Tuning a minibinder against a bacterial four helix bundle protein

The surface this binder covers belongs to a bacterial four helix bundle protein, and it is mostly helical. It includes a basic stretch rich in lysine, a small hydrophobic patch of tyrosine and valine, and a polar helix face lined with threonine, asparagine and histidine.

The target sequence is: MTQKEFSSFKEWGETVPSFLKNSPLWKSKYYRLSMYLYDLVWKDCQNLRKDFRGKAIANQIIRSSGSICANQEEAYGRGVGTRDYIRVIRIALGEARETQGWYFRSHHLLDEKVIKHRTEVLDQVIALLVTNIQNHSNNLATK

The starting binder, 71 residues long, is: ERERQRELWREIAAFGVALLLIDPEDGDKQYAAVFNRDGTFRREVPLPEANLTSGFSAADLEAVLAYLRSQ

Predicted structure:
Amino acid sequence: MTQKEFSSFKEWGETVPSFLKNSPLWKSKYYRLSMYLYDLVWKDCQNLRKDFRGKAIANQIIRSSGSICANQEEAYGRGVGTRDYIRVIRIALGEARETQGWYFRSHHLLDEKVIKHRTEVLDQVIALLVTNIQNHSNNLATK
Amino acid sequence: ERERQRELWREIAAFGVALLLIDPEDGDKQYAAVFNRDGTFRREVPLPEANLTSGFSAADLEAVLAYLRSQ
Repeated sequence: MTQKEFSSFKEWGETVPSFLKNSPLWKSKYYRLSMYLYDLVWKDCQNLRKDFRGKAIANQIIRSSGSICANQEEAYGRGVGTRDYIRVIRIALGEARETQGWYFRSHHLLDEKVIKHRTEVLDQVIALLVTNIQNHSNNLATK
Repeated sequence: ERERQRELWREIAAFGVALLLIDPEDGDKQYAAVFNRDGTFRREVPLPEANLTSGFSAADLEAVLAYLRSQ
């Protein structure tokens, strides 16, 4: 089934079925932005897969962008406020930085405006993940 | 300011809770999701100054402490 068209994060949110919004993680913008980014990656892979070198990038960027989401889910499952939470959120941060790297390498196949937009969304995800890590590090550092 | 925030974080940690900054109304209002030590959810506490990128202010941490002390 073809995903509904969207031109912004807000419009994308309106396309997400309400039953997917039941997750407690949906209350966190960095999770919603990460899910938005994954759907953008899904669309971009249509263009990437047309060239065998782009297909190789698509394989990596699907994995790395999906891992941003999955590690946030894993961290939540391990328990907010634990050292495991911070450790796994740092993994999500690394995946976000790696995903930017794959977008930079996609310049041969993706339009510059697309790459700029995706990089900017990833900048927001990274900033929010860094703040999340800092908040929890402050909490754990107190003795 | 930083010393004040560190003191406030120490007080919150003494209650055995952890905080997650959330925006359940898509950015209109920010809350602290308060979790018990065992990971169970406790309550959402509204925050007066929170910004998703700047994190918790001293006023925000005071609001959480007011809730915790009222229990």

Nothing here is measured in a lab: the structures and the outcomes alike are computed predictions. Each variant is built on the running best, initially the starting design, and its mutations carry forward only if it takes over that role.

F41L on the binder: predicted binding is far down against the running best. Binder Phe41 sits in a loop with no steady target contact, yet with leucine there the complex cannot be modelled reliably. The contacts don't explain this result.

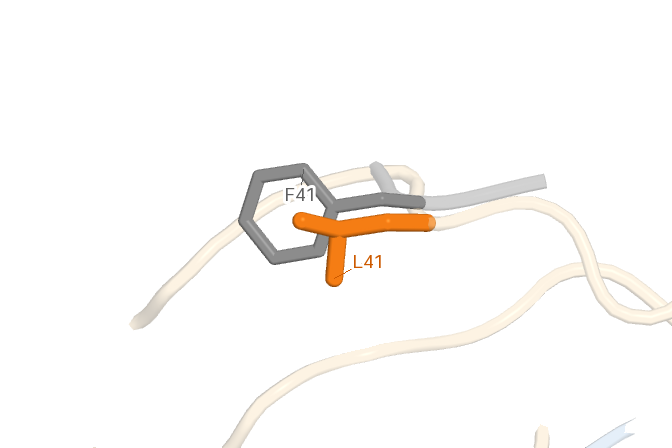
F41L, with no target residue near enough to draw; close-ups show the old side chain in gray, the new one in orange and target residues in blue. These views use one predicted model apiece and draw its polar contacts as dashes; only those that persist from model to model count as bonds in the text.

Compared with the running best, the binder carrying L19S shows a large loss of predicted affinity. Leu19, in the binder's first strand, makes a backbone hydrogen bond to target His136, while the serine variant has no dependable placement. Serine has the same backbone groups, so I suspect the loss of hydrophobic bulk unsettles the strand.

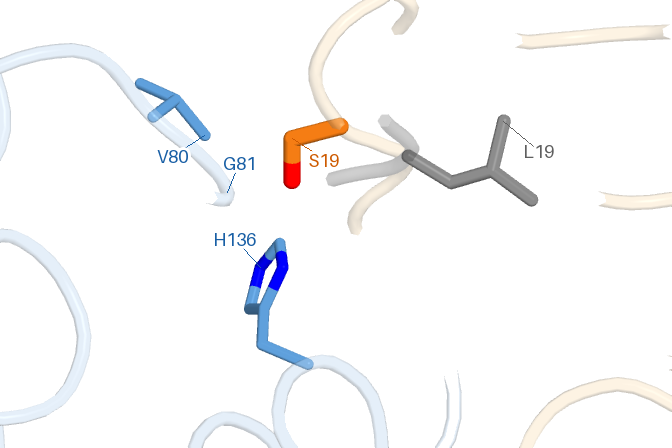
L19S, with target Val80, Gly81 and His136.

Of the two, the running best and the L52T variant, the better predicted binder is the running best. Leu52, in a binder loop, rests against target Lys29, whereas threonine only grazes target Lys29 and Leu128. Leucine probably covers the hydrocarbon part of the lysine better. New contacts elsewhere, including a salt bridge from binder Glu25 to target Lys21, don't make up the difference.

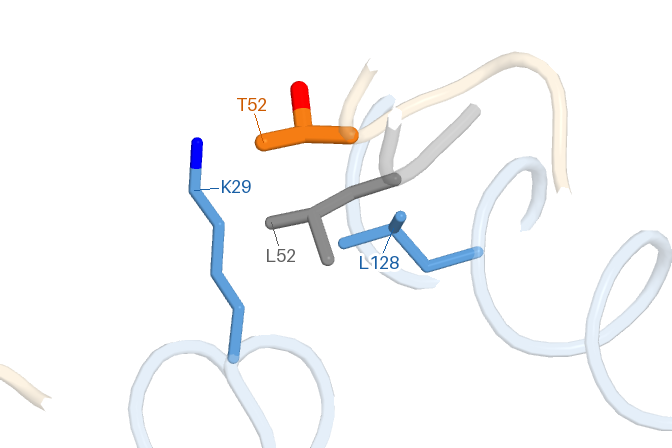
L52T, with target Lys29 and Leu128.

If I had to sum up the prediction for E44Q, it'd be much worse. Glu44, in the binder's third strand, forms a salt bridge with target Lys27, and with glutamine no convincing complex emerges. Glutamine is nearly the same size but neutral, which points to the negative charge as the thing that matters.

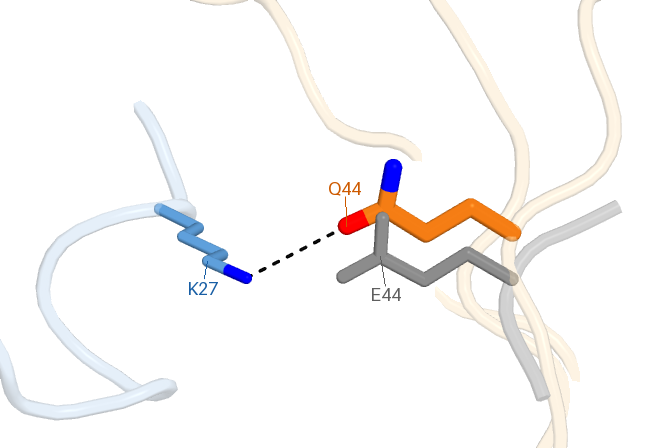
E44Q, with target Lys27.

L19I/I22A/A33Q on the binder: predicted binding is down against the running best. In the binder's first strand, Ile19 loses the backbone hydrogen bond to target His136, while Ala22 still lies against target Lys27 as isoleucine does. In its second strand, Gln33 hydrogen bonds to the backbone of target Pro24, where alanine has no steady contact. Binder Trp9, Leu20 and Glu25 also gain contacts, so added contacts alone don't guarantee improvement. No single mutation can be blamed.

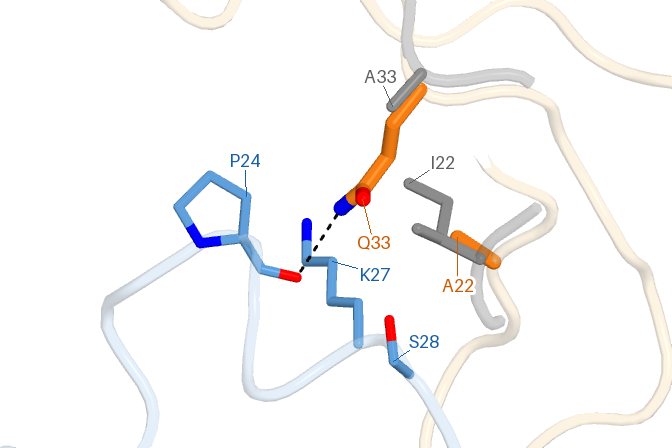
I22A and A33Q, with target Pro24, Lys27 and Ser28.

Compared with the running best, the binder carrying I22D shows a steep loss of predicted affinity. Binder Ile22 sits against target Lys27, and the aspartate variant cannot be placed with confidence. An acid beside a lysine sounds attractive, but this position probably meets the lysine's nonpolar stem, where burying a charge is costly.

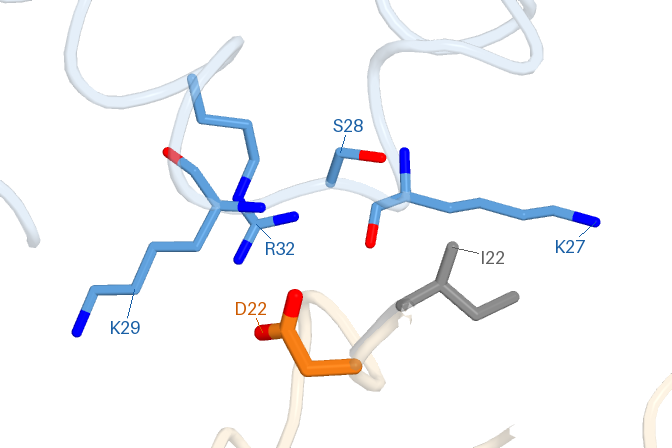
I22D laid onto the earlier design's pose, with target Lys27, Ser28, Lys29 and Arg32.

Between the running best and the L19I/L20T/P24D/A33Q variant, the better predicted binder is the variant, and all four mutations carry forward. In the binder's first strand, Leu20 only brushes several target residues, whereas Thr20 makes a hydrogen bond to target His136. Binder Ile19 gives up its backbone bond to that histidine. Binder Gln33 rests on target Pro24 and hydrogen bonds to its backbone, and binder Phe41 now meets the same proline.

There are other losses. The binder's own Pro24, in a loop, lies against target Lys27, but its replacement aspartate only skims target Arg32, and binder Asp23 loses its bonds to the backbone of target Lys27 and Lys29. L19I and A33Q also appear in an earlier losing variant, which hints at a role for L20T or P24D without isolating either.

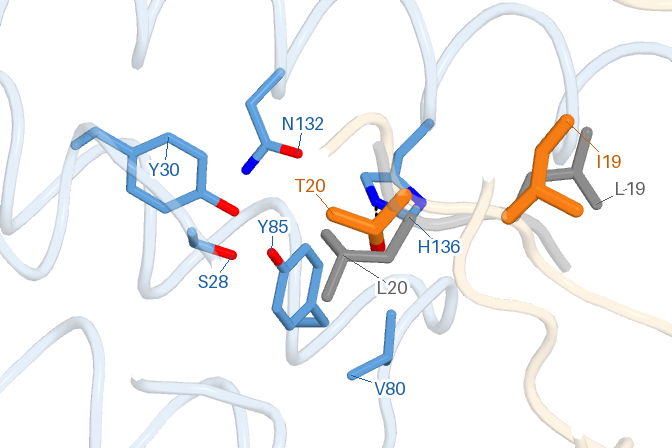
L20T and L19I, with target Tyr30, Val80, Tyr85 and His136 among the residues drawn.

My short verdict on the prediction for Q33V is much worse. Binder Gln33 both covers target Pro24 and bonds to its backbone, and with valine the binder finds no reliable position. Valine suits a strand, but it is shorter and its side chain cannot donate a hydrogen bond, so this design seems to depend on glutamine's reach and amide.

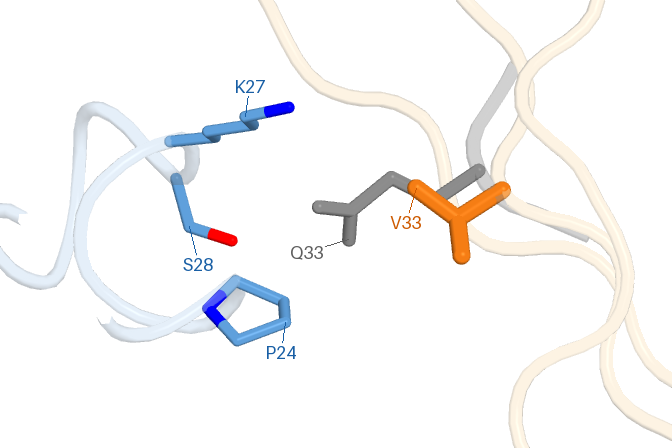
Q33V, with target Pro24, Lys27 and Ser28.

A18I/E25Y/F35Y/G39Q on the binder: expected binding is down against the running best. Ile18, in the binder's first strand, adds target Gly81 to alanine's contact with target Val80. In the binder's loops, faint contacts become firmer: Tyr25 leans on target Trp26, and Gln39 meets target Gly79 and bonds to the Val80 backbone. However, second-strand Phe35 covers target Tyr76 and Val80, while tyrosine only grazes Tyr76. Target Pro24 also loses its hydrogen bond from binder Gln33 and its contact with binder Phe41. These losses plausibly outweigh the gains.

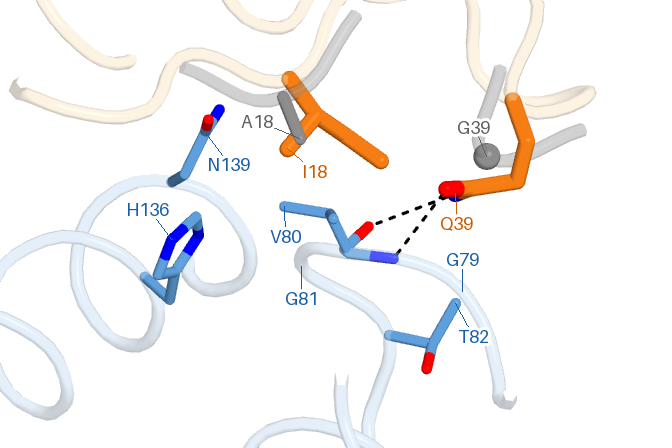
A18I and G39Q, with target Gly79, Val80, Gly81 and Thr82 among the residues drawn.

Compared with the running best, the binder carrying I22K/E44V/F56E shows a large loss of computed affinity. Binder Ile22 and Glu44 both engage target Lys27, and binder loop residue Phe56 lies against target Asn135. The variant gives no trustworthy complex. Removing an acid and adding a lysine next to Lys27 probably turns attraction into repulsion, though the three effects can't be separated.

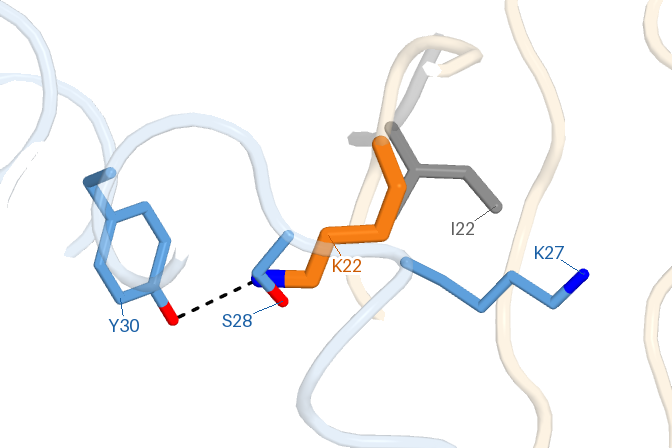
I22K, with target Lys27, Ser28 and Tyr30.

Of the running best and the L21M/D24E/D26S/F35L variant, the running best is predicted to bind better. Binder positions 21, 24 and 26, in the first strand and the following loop, have little or no target contact before or after. Binder Leu35 keeps target Val80 but loses Tyr76, perhaps because it lacks phenylalanine's broad ring. Binder Asp23 regains its bonds to the target backbone, but the Gln33 hydrogen bond and Phe41 contact with target Pro24 disappear again.

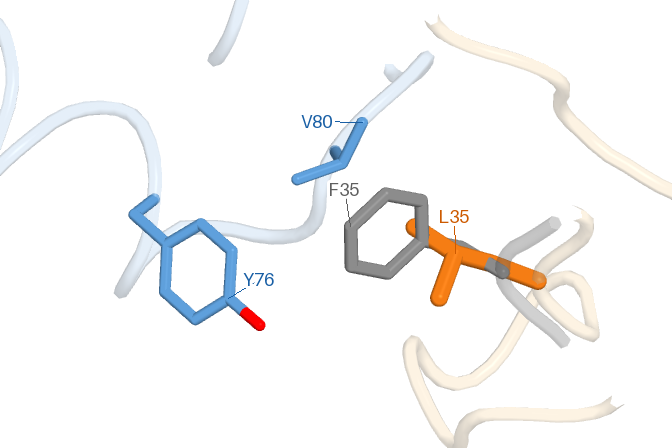
F35L, with target Tyr76 and Val80.

If I had to sum up the prediction for A50G in a word, it'd be better, and the mutation joins the running best. Neither alanine nor glycine at this binder loop position makes a steady target contact, so the contacts offer no explanation. Glycine allows backbone angles that alanine disfavors and may relax the loop, but that is a guess.

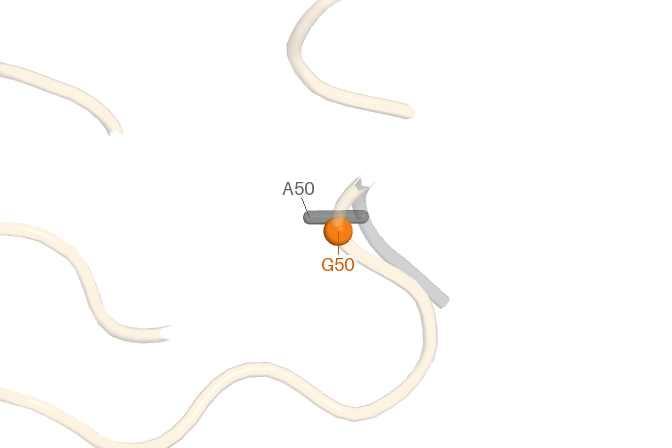
A50G, with no target residue near enough to draw.

I22A/F41L/S54K on the binder: predicted binding is up against the running best, and all three carry forward. Each position keeps its target partner: Ala22 against Lys27, Leu41 against Pro24, and loop residue Lys54 just brushing Thr131. Nearby, binder Asp23 recovers its backbone-to-backbone hydrogen bond with target Lys27 and binder Tyr31 settles against that lysine, while binder Glu25 loses a hydrogen bond to target Trp26.

The smaller alanine may let the binder close around Lys27, although nothing isolates it. Note that F41L alone does badly in the starting design, and I22A is part of an earlier losing set. Their effects apparently depend on the surrounding sequence.

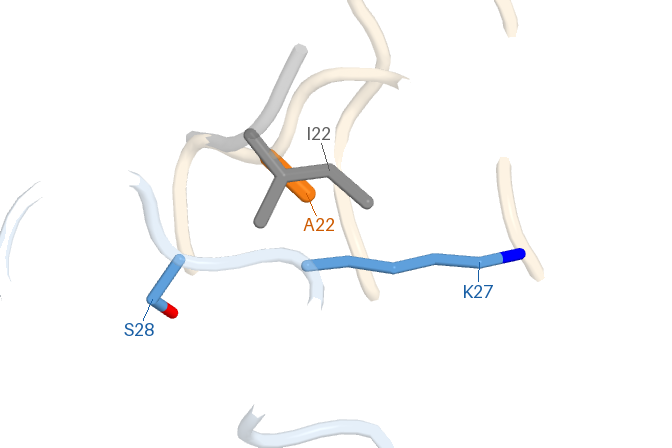
I22A, with target Lys27 and Ser28.

Compared with the running best, the binder carrying F35L/E44Q/T53Q shows a sharp loss of predicted affinity. Binder Gln44 hardly contacts target Lys27, so the salt bridge is gone, and binder Leu35 again loses target Tyr76. Binder Tyr31 and Leu41 also come away from their partners. Loop residue Gln53 keeps the binder's backbone hydrogen bond to target Thr131. E44Q is my main suspect, given how it fares alone.

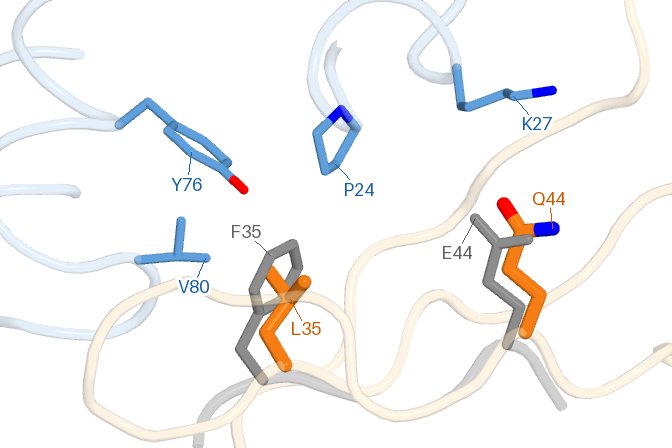
F35L and E44Q, with target Pro24, Lys27, Tyr76 and Val80.

Between the running best and the R10K/L41F/T53I/F56G variant, the better predicted binder is the running best, by a wide margin. Binder Gly56 has no side chain to lay against target Asn135. In the binder's first helix, Lys10 only grazes target Thr142, where arginine sits firmly, and Trp9 loses target Asn138 and Asn139. Binder Phe41 still meets target Pro24, and binder Ile53 keeps the backbone bond while adding target Leu128. Despite further gains at binder Val17 and Glu25, the likely problem is lost packing along the target's polar helix.

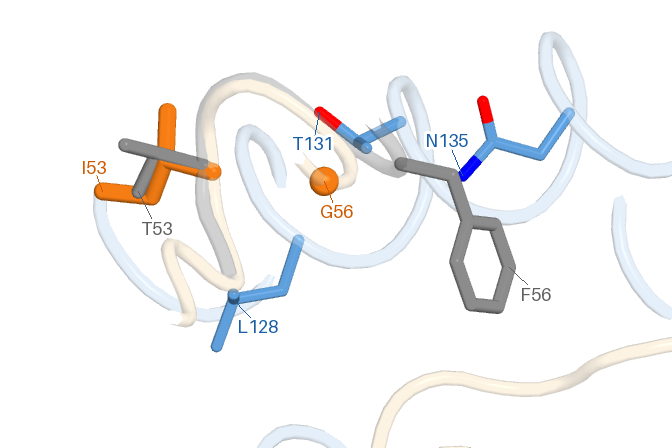
T53I and F56G, with target Leu128, Thr131 and Asn135.

In a word, the prediction for T20L is worse. Restoring leucine in the binder's first strand trades the hydrogen bond to target His136 for nonpolar contact with target Val80 and Tyr85. Because this mutation stands alone, it supports a real share for Thr20 in the earlier predicted gain. A small polar partner for the histidine seems worth more here than extra hydrophobic surface.

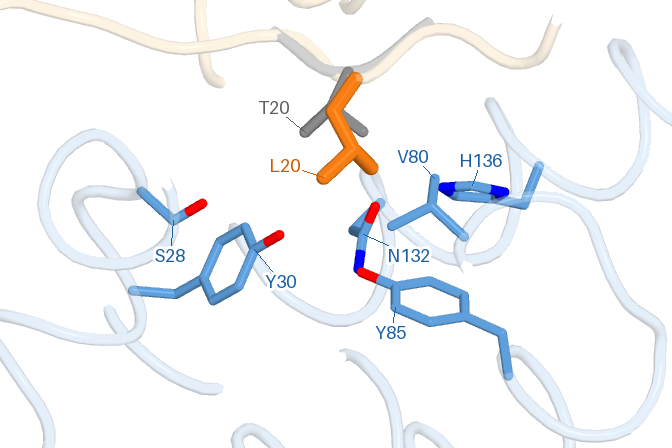
T20L, with target Val80, Tyr85, Asn132 and His136 among the residues drawn.

The overall best design is the one reached with I22A/F41L/S54K. Relative to the start it carries L19I/L20T/I22A/P24D/A33Q/F41L/A50G/S54K, and it is predicted to bind far better, with a confidently modelled interface.

Its sequence is: ERERQRELWREIAAFGVAITLADDEDGDKQYAQVFNRDGTLRREVPLPEGNLTKGFSAADLEAVLAYLRSQ

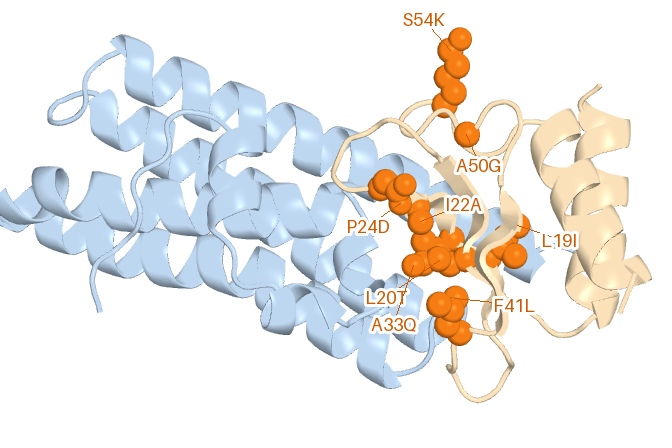
The whole final complex, with the target in pale blue, the binder in pale orange and the side chains that differ from the start as orange spheres.

The predictions favor a binder that surrounds target Lys27, with glutamate at 44 for its charge, a nonpolar residue at 22 and Tyr31 for packing, and Asp23 pairing with its backbone. Binder Asp23 and Glu25 add salt bridges to target Arg32 and Lys21. Single mutations support glutamine at binder position 33 for target Pro24, threonine at 20 for target His136, leucine at 52 for target Lys29, and glycine at 50 in the loop. With less certainty, since they change only alongside other positions, the predictions favor phenylalanine at 35 over target Tyr76 and Val80, and at 56 against target Asn135. The changes they disfavor on the binder are neutralizing position 44, putting a charge at 22, placing serine at 19 or valine at 33, and trading the hydrogen bond at 20 for hydrophobic bulk.